Designing a minibinder for a YhcH/YjgK/YiaL family protein

The target, a YhcH/YjgK/YiaL family protein from unclassified Bdellovibrionales: MIYDLQKNWSVYFDSPLWKEIGRFVSSLSADVEEGEHEIGRSGVIGRVSSNQTRSRSGAKPEAHNQFIDIQIVLTGEEIILCQPREFCRTSDPYVSERDVEFFYPDAGIPGVELRLVPGAFAIFYPQDAHTPLLMPRNQAELVKKIVIKVPVGAAI

The starting binder, 66 residues long: MELSPFETDEEFKERVQKTFELAKKYAKENGIKNPSYTETKKILKILGIKSNMPLIYHVRMALAAQ

The predicted pose of the binder on its target:
Amino acid sequence: MIYDLQKNWSVYFDSPLWKEIGRFVSSLSADVEEGEHEIGRSGVIGRVSSNQTRSRSGAKPEAHNQFIDIQIVLTGEEIILCQPREFCRTSDPYVSERDVEFFYPDAGIPGVELRLVPGAFAIFYPQDAHTPLLMPRNQAELVKKIVIKVPVGAAI
Amino acid sequence: MELSPFETDEEFKERVQKTFELAKKYAKENGIKNPSYTETKKILKILGIKSNMPLIYHVRMALAAQ
């Protein structure tokens, strides 16, 4: 798991693919069109959407096997909880078609709380169970975000 | 019998392979070379194949590897 400011991108990534993703990220603005954005020709897809933030109560952690998540807030804010996947108990078995596994929420599992704001980024690898779209304040608020899916095989 | 509610990894790999063969035939017949993700998604839609991002991605990569 990585959490940092977008201006520090080159601290973590030096390959041609990750530099290309970084240029795309630096070109994003709050008015970017919702939907799918193809990044280059490597099969990296970003999806821009607007969602209401939700209560932590009953929110399920999720993890992926085929793709690495890059999560970036364009407007608004969200909390994302991140816990070691290995410590989580599966509630919904992994489904290859959707590249997702869900887990029971458990505040007793150690982890980190990430506050995503414009200008920051978070990266979740397959070992990172994460619970996105949580309220930073006790109120549902609209967040516009992009989730970029990077194939695990391409990230090597 | 194959009434598991969830597709196994091996079943998904088989579906990727079958989908790739159909998409390959369509692309060849229509002069489409090295389709992008978006172009691959359109091909699968034309063929009536229901797909999510993982299937589209793997088919696209298989088409590119030729």

The site spans the target's strand residues Glu36, Glu38, Ile45, Phe67, Lys149 and Pro151, and loops at Arg41 to Gly43, Asn65 to Gln66 and Tyr94 to Asp99. The binder's opening loop and first helix face the last of these loops, its second helix faces Glu36 and Glu38, and its third covers Phe67. All structures and binding effects here are computed, not measured.

Each step changes the working design, the best so far, and is compared with it. Changed residues are always the binder's, and the partners they contact are the target's.

The first step combines Ser36Glu, Tyr37Arg and Arg60Lys, and the variant is predicted to be a far weaker binder. It has no reliable pose, so the cause is uncertain. One candidate is the loss of Tyr37, whose ring in the second helix lies against the target's Glu38 and Ile45. Arginine would cover that greasy isoleucine poorly.

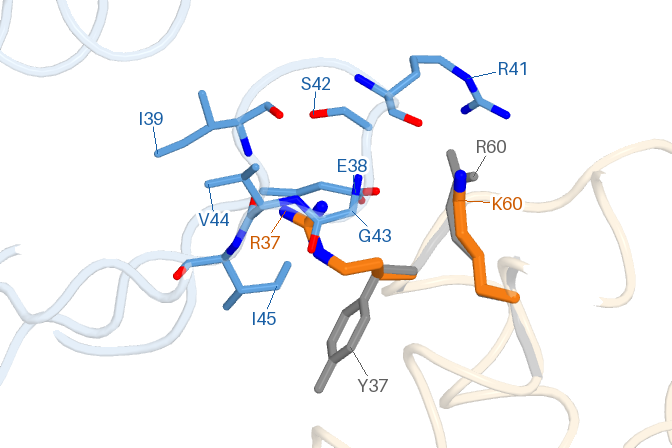
Tyr37Arg and Arg60Lys laid onto the earlier pose near target Glu38, Arg41 and Ile45, with old side chains gray, new ones orange and target residues blue. Throughout, dashed lines are the polar contacts of just the one model drawn; the text follows the consensus of the predictions, so the two can differ.

With Phe12Leu in the first helix, the binder is expected to hold just as strongly. Phenylalanine rests on the target's Ser96 and Glu97, while leucine reaches only Ser96. That smaller footprint seems sufficient here, but the change is not adopted.

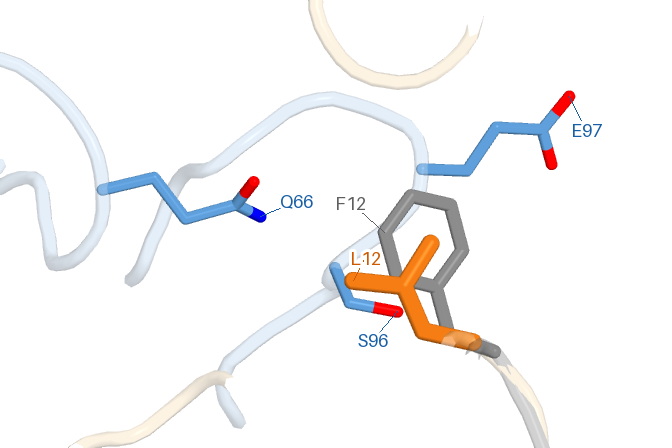
Phe12Leu beside target Ser96 and Glu97.

The Phe6Glu and Arg60Glu variant is predicted to bind far worse, and no dependable pose emerges. Phe6, in the opening loop, had packed against the target's Val95, and Arg60, in the third helix, had hydrogen bonded to the Arg41 backbone. Glutamate is a poor substitute in both roles, so either change could be responsible.

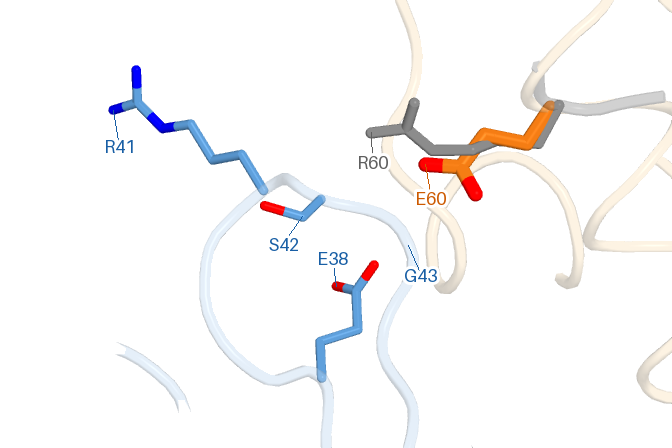
Arg60Glu near target Glu38, Arg41 and Gly43.

Pro54Glu, in the third helix, gives a predicted equivalent of the working design. The side chain keeps the target's Glu97 and Arg98 but leaves Phe67 for Asp99, a like charge. New contacts from the binder's Tyr37 and Met53 may compensate. Proline stays.

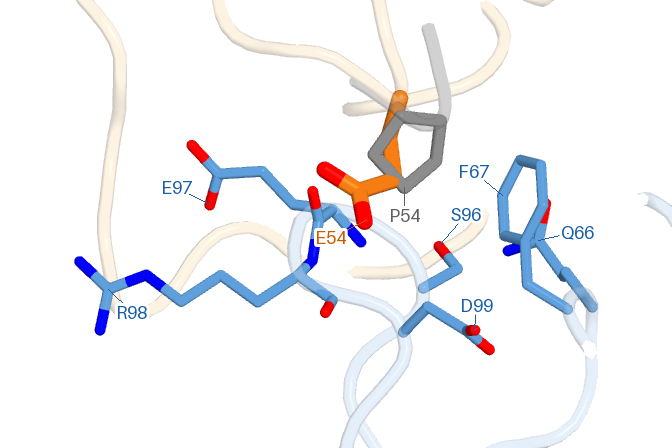
Pro54Glu among target Phe67, Glu97, Arg98 and Asp99.

If the third helix takes Tyr57Arg and Arg60Met, the design is expected to bind far less strongly. The complex cannot be modelled with confidence. Tyr57 had covered the target's Gly43, Phe67 and Pro151, a nonpolar surface that plausibly suits a ring better than a charge, though the changes are not separated.

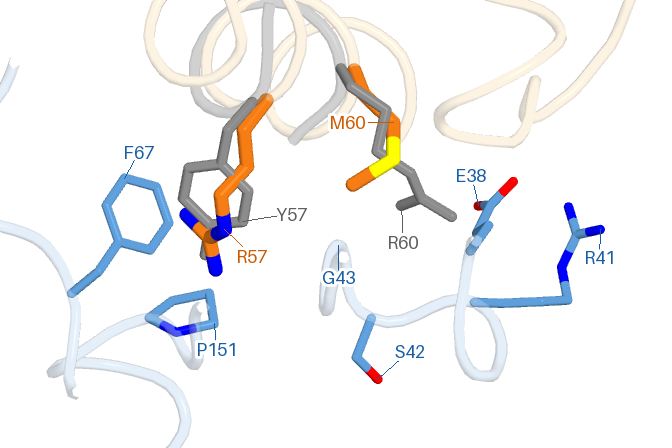
Tyr57Arg and Arg60Met near target Arg41, Gly43, Phe67 and Pro151.

The variant with Met53Leu, Arg60Met and Ala62Lys, all in the third helix, is predicted to bind better. Leu53 keeps the target's Phe67 and Lys149 and adds Ile45. Met60 gives up the hydrogen bond to Arg41, but also the repulsion from it, and settles on Gly43. Lys62 has no lasting partner. Fuller nonpolar packing and charge relief are both plausible reasons. All three changes enter the working design, and the presence of Met60 points suspicion for the previous step toward Tyr57Arg.

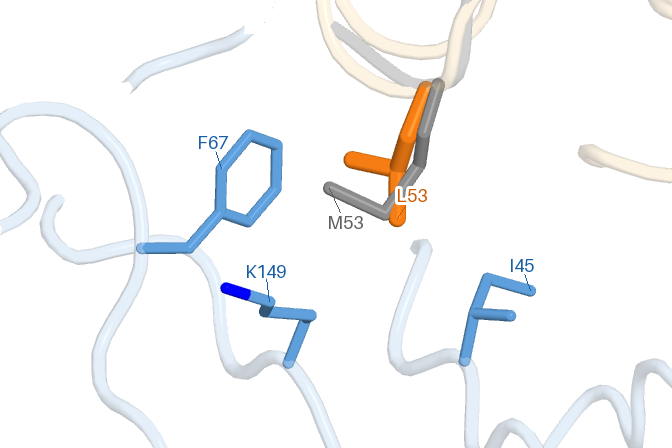
Met53Leu against target Ile45, Phe67 and Lys149.

Asp9Ser with Met61Lys makes a stronger binder in the prediction. In the opening loop, position 9 still hydrogen bonds to the target's Ser96, now through backbone, while position 61 in the third helix stays out of steady contact. The pose shifts: the binder's Phe6 reaches Pro126 and its Thr8 reaches Gln66, but its Asn52 loses a bond to Glu97. Removing an acid near this acidic loop may help, though neither change is tested alone. Both are kept.

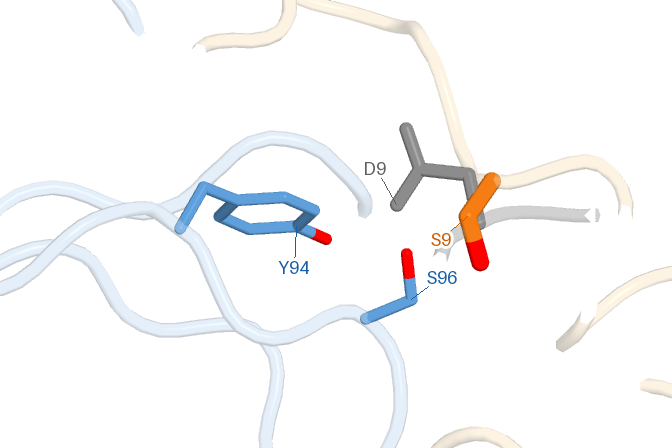
Asp9Ser beside target Tyr94 and Ser96.

With Glu7Thr, Ser9Trp and Phe12Ser, binding is expected to be much weaker. Position 7 loses a backbone hydrogen bond to the target's Asn65. Trp9 spreads over Gln66, Tyr94 and Ser96 but drops the backbone bond to Ser96, and Ser12 trades packing for a hydrogen bond there. The pose moves and the newly gained Phe6 and Thr8 contacts vanish, suggesting that the loop no longer fits.

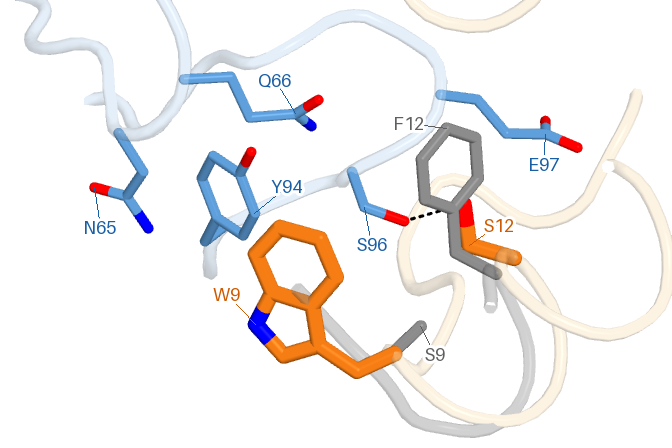
Phe12Ser and Ser9Trp near target Gln66, Tyr94, Ser96 and Glu97.

The Asn52Arg variant is computed to bind about equally. In the loop before the third helix, asparagine only grazes the target's Glu97 and Arg98. Arginine packs on both but brings its charge near Arg98, and the shifted pose costs contacts at binder positions 6, 8 and 9. Gains and losses appear to cancel, and Asn52 remains.

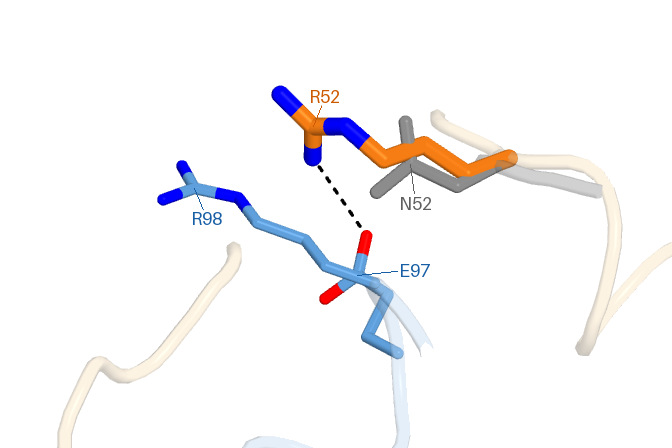
Asn52Arg beside target Glu97 and Arg98.

Pro5Leu, Arg15Lys and Lys41Leu together give a weaker predicted binder. Position 5 has no steady partner either way, and Lys15 in the first helix preserves the salt bridge to the target's Glu97. Leu41 in the second helix cannot keep the salt bridge to the target's Glu36, the likeliest source of the loss.

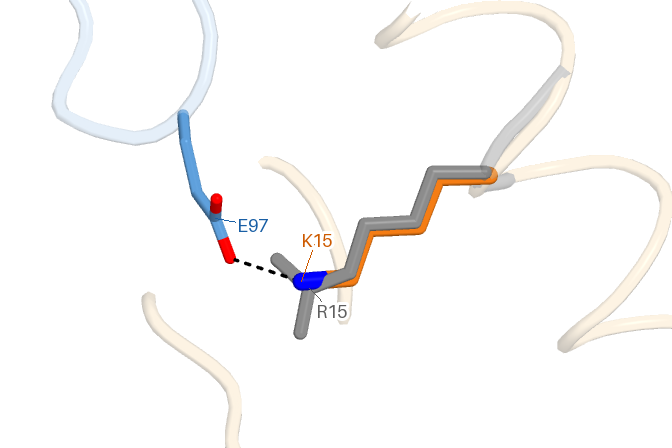
Arg15Lys beside target Glu97.

If the binder takes Phe12Asp and Ser36Asp, it is expected to hold far less strongly. Asp12 hydrogen bonds to the target's Ser96 but loses the ring's packing, and the binder's Thr8 and Ser9 lose contacts too. Asp36, in the loop before the second helix, pairs with the target's Arg41 but crowds its Glu38. Both new acids land near target acids, which may be the problem.

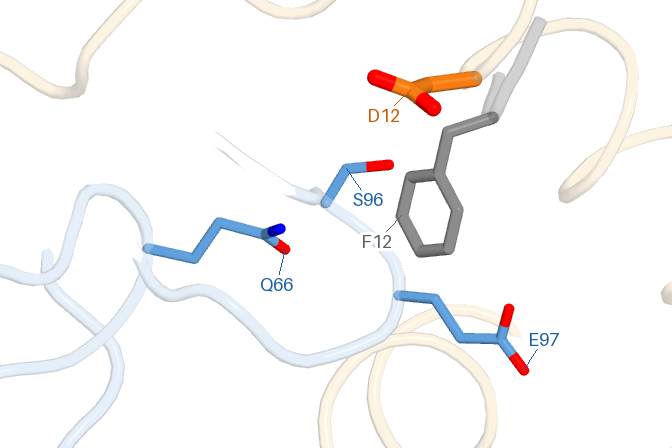
Phe12Asp near target Gln66, Ser96 and Glu97.

The Met1Ala, Leu3Arg and Asn34Ser variant is predicted to bind far worse, with no trustworthy pose. Of these loop residues only Asn34 had a steady contact, a backbone hydrogen bond to the target's Arg41. Serine could in principle keep such a bond, so the contacts leave this result unexplained.

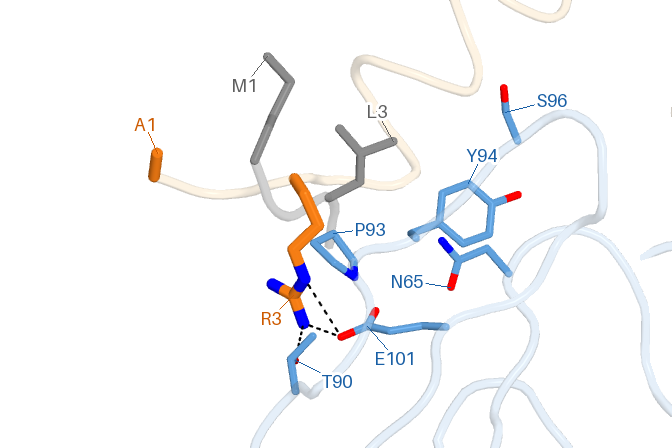
Leu3Arg and Met1Ala near target Asn65, Pro93 and Tyr94.

Thr8Asn, in the opening loop, yields a stronger predicted binder. Threonine merely rests against the target's Gln66 and Ser96. Asparagine keeps that packing and hydrogen bonds to both, while the binder's Phe6 trades Pro126 for Tyr94. An amide can donate and accept hydrogen bonds, which likely suits these two polar partners. The change joins the working design.

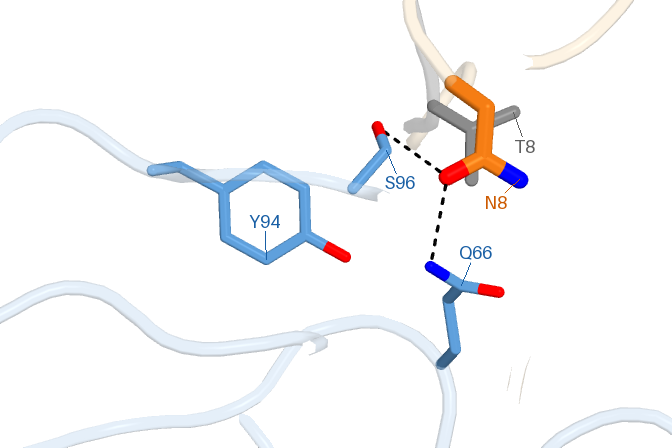
Thr8Asn among target Gln66, Tyr94 and Ser96.

With Met1Lys at the chain's start and Glu39Val in the second helix, binding is expected to weaken. Neither position holds a target contact before or after, though the binder's Phe6 slips off Tyr94. The cause may be indirect, as valine favors helices less than glutamate does.

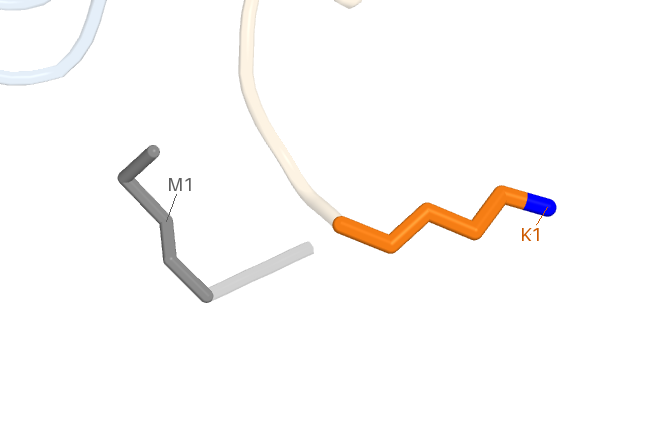
Met1Lys, with the old binder laid onto the new pose and no target residue close enough to draw.

The Phe12Met variant is predicted to bind worse. Methionine touches the target's Ser96 but not Glu97, just as leucine did without penalty in an earlier design. This time the binder's Asn8 also loses its hold on Ser96 and its packing on Gln66, so the ring may help seat the revised loop.

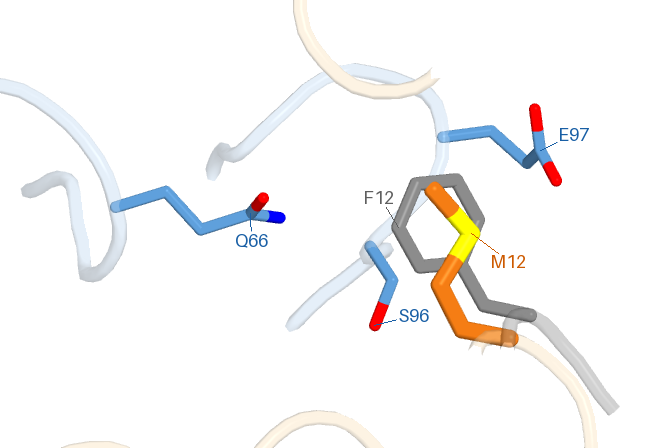
Phe12Met near target Gln66, Ser96 and Glu97.

Tyr57Thr makes a weaker binder in the prediction. The short side chain keeps the target's Phe67 but loses Gly43 and Pro151. The binder's Lys61 moves onto Pro151, apparently without making up for the broad ring.

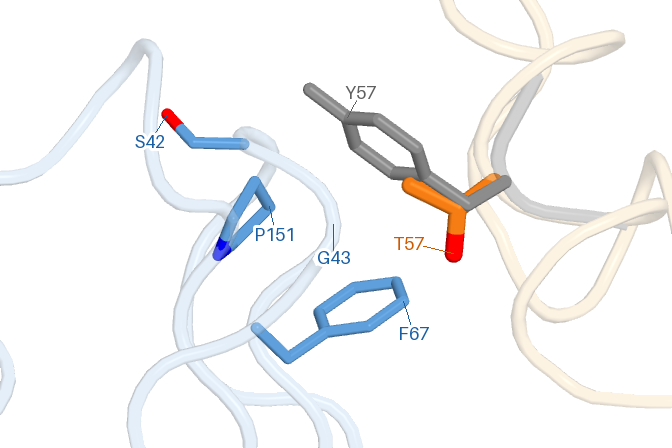
Tyr57Thr near target Gly43, Phe67 and Pro151.

If Ser36Asp is made alone, the binder is expected to hold less strongly. Serine only brushes the target's Glu38 and Arg41. Aspartate forms a salt bridge with Arg41 but presses against Glu38, and that repulsion seems to outweigh the new pair.

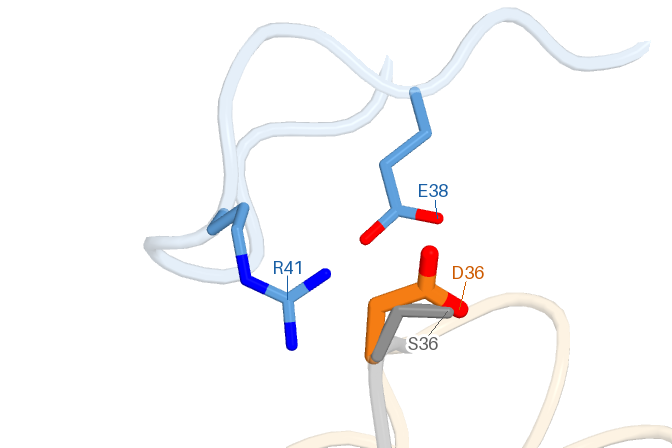
Ser36Asp beside target Glu38 and Arg41.

The Phe6His, Pro54Gln and Tyr57Met variant is computed to bind far worse. His6 abandons the target's Asn65, Gln66 and Tyr94, Gln54 adds a contact with Asp99, and Met57 loses Pro151. The binder's Asn8 also loses both hydrogen bonds. Thinner packing at two separate patches likely contributes, but no single change can be blamed.

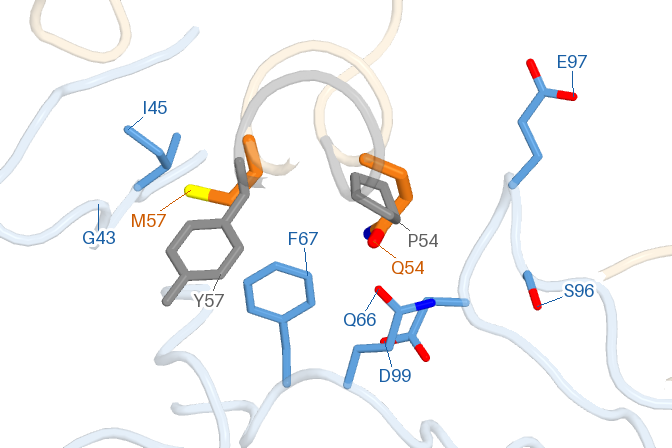
Pro54Gln and Tyr57Met near target Gly43, Phe67, Glu97 and Asp99.

The best design carries Thr8Asn, Asp9Ser, Met53Leu, Arg60Met, Met61Lys and Ala62Lys. It is predicted to bind far better than the start, with a confidently modelled interface.

Its sequence: MELSPFENSEEFKERVQKTFELAKKYAKENGIKNPSYTETKKILKILGIKSNLPLIYHVMKKLAAQ

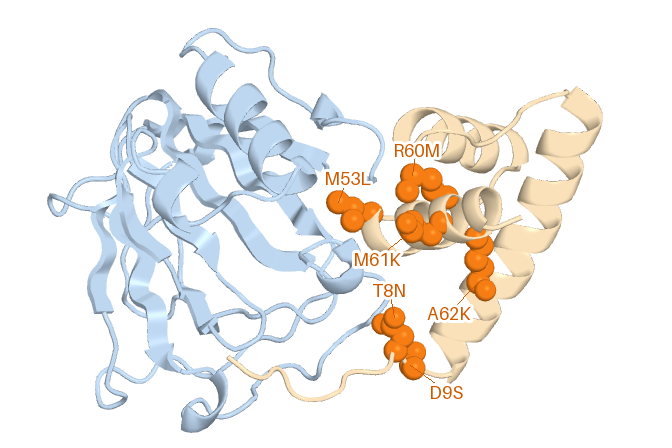
The final complex, with the target pale blue, the binder pale orange and the side chains that differ from the start as orange spheres.

The predictions favor nonpolar cover for the target's Gly43, Ile45, Phe67 and Pro151, supplied by the binder's Tyr37, Leu53, Met60 and the broad ring of Tyr57. Along the target's Gln66 and Tyr94 to Glu97, they favor an amide at binder position 8 and a small residue at 9, flanked by phenylalanines at 6 and 12. Positive side chains at binder positions 15 and 41 pair with the target's Glu97 and Glu36, while positions 52 and 54 each tolerate a charged replacement. The evidence is clearest for positions 8, 12, 36 and 57, where single changes move the predicted binding. The predictions argue against an acid at binder position 36, a small polar residue at 57 and probably at 12, and changes that pull Asn8 away from the target's Gln66 and Ser96.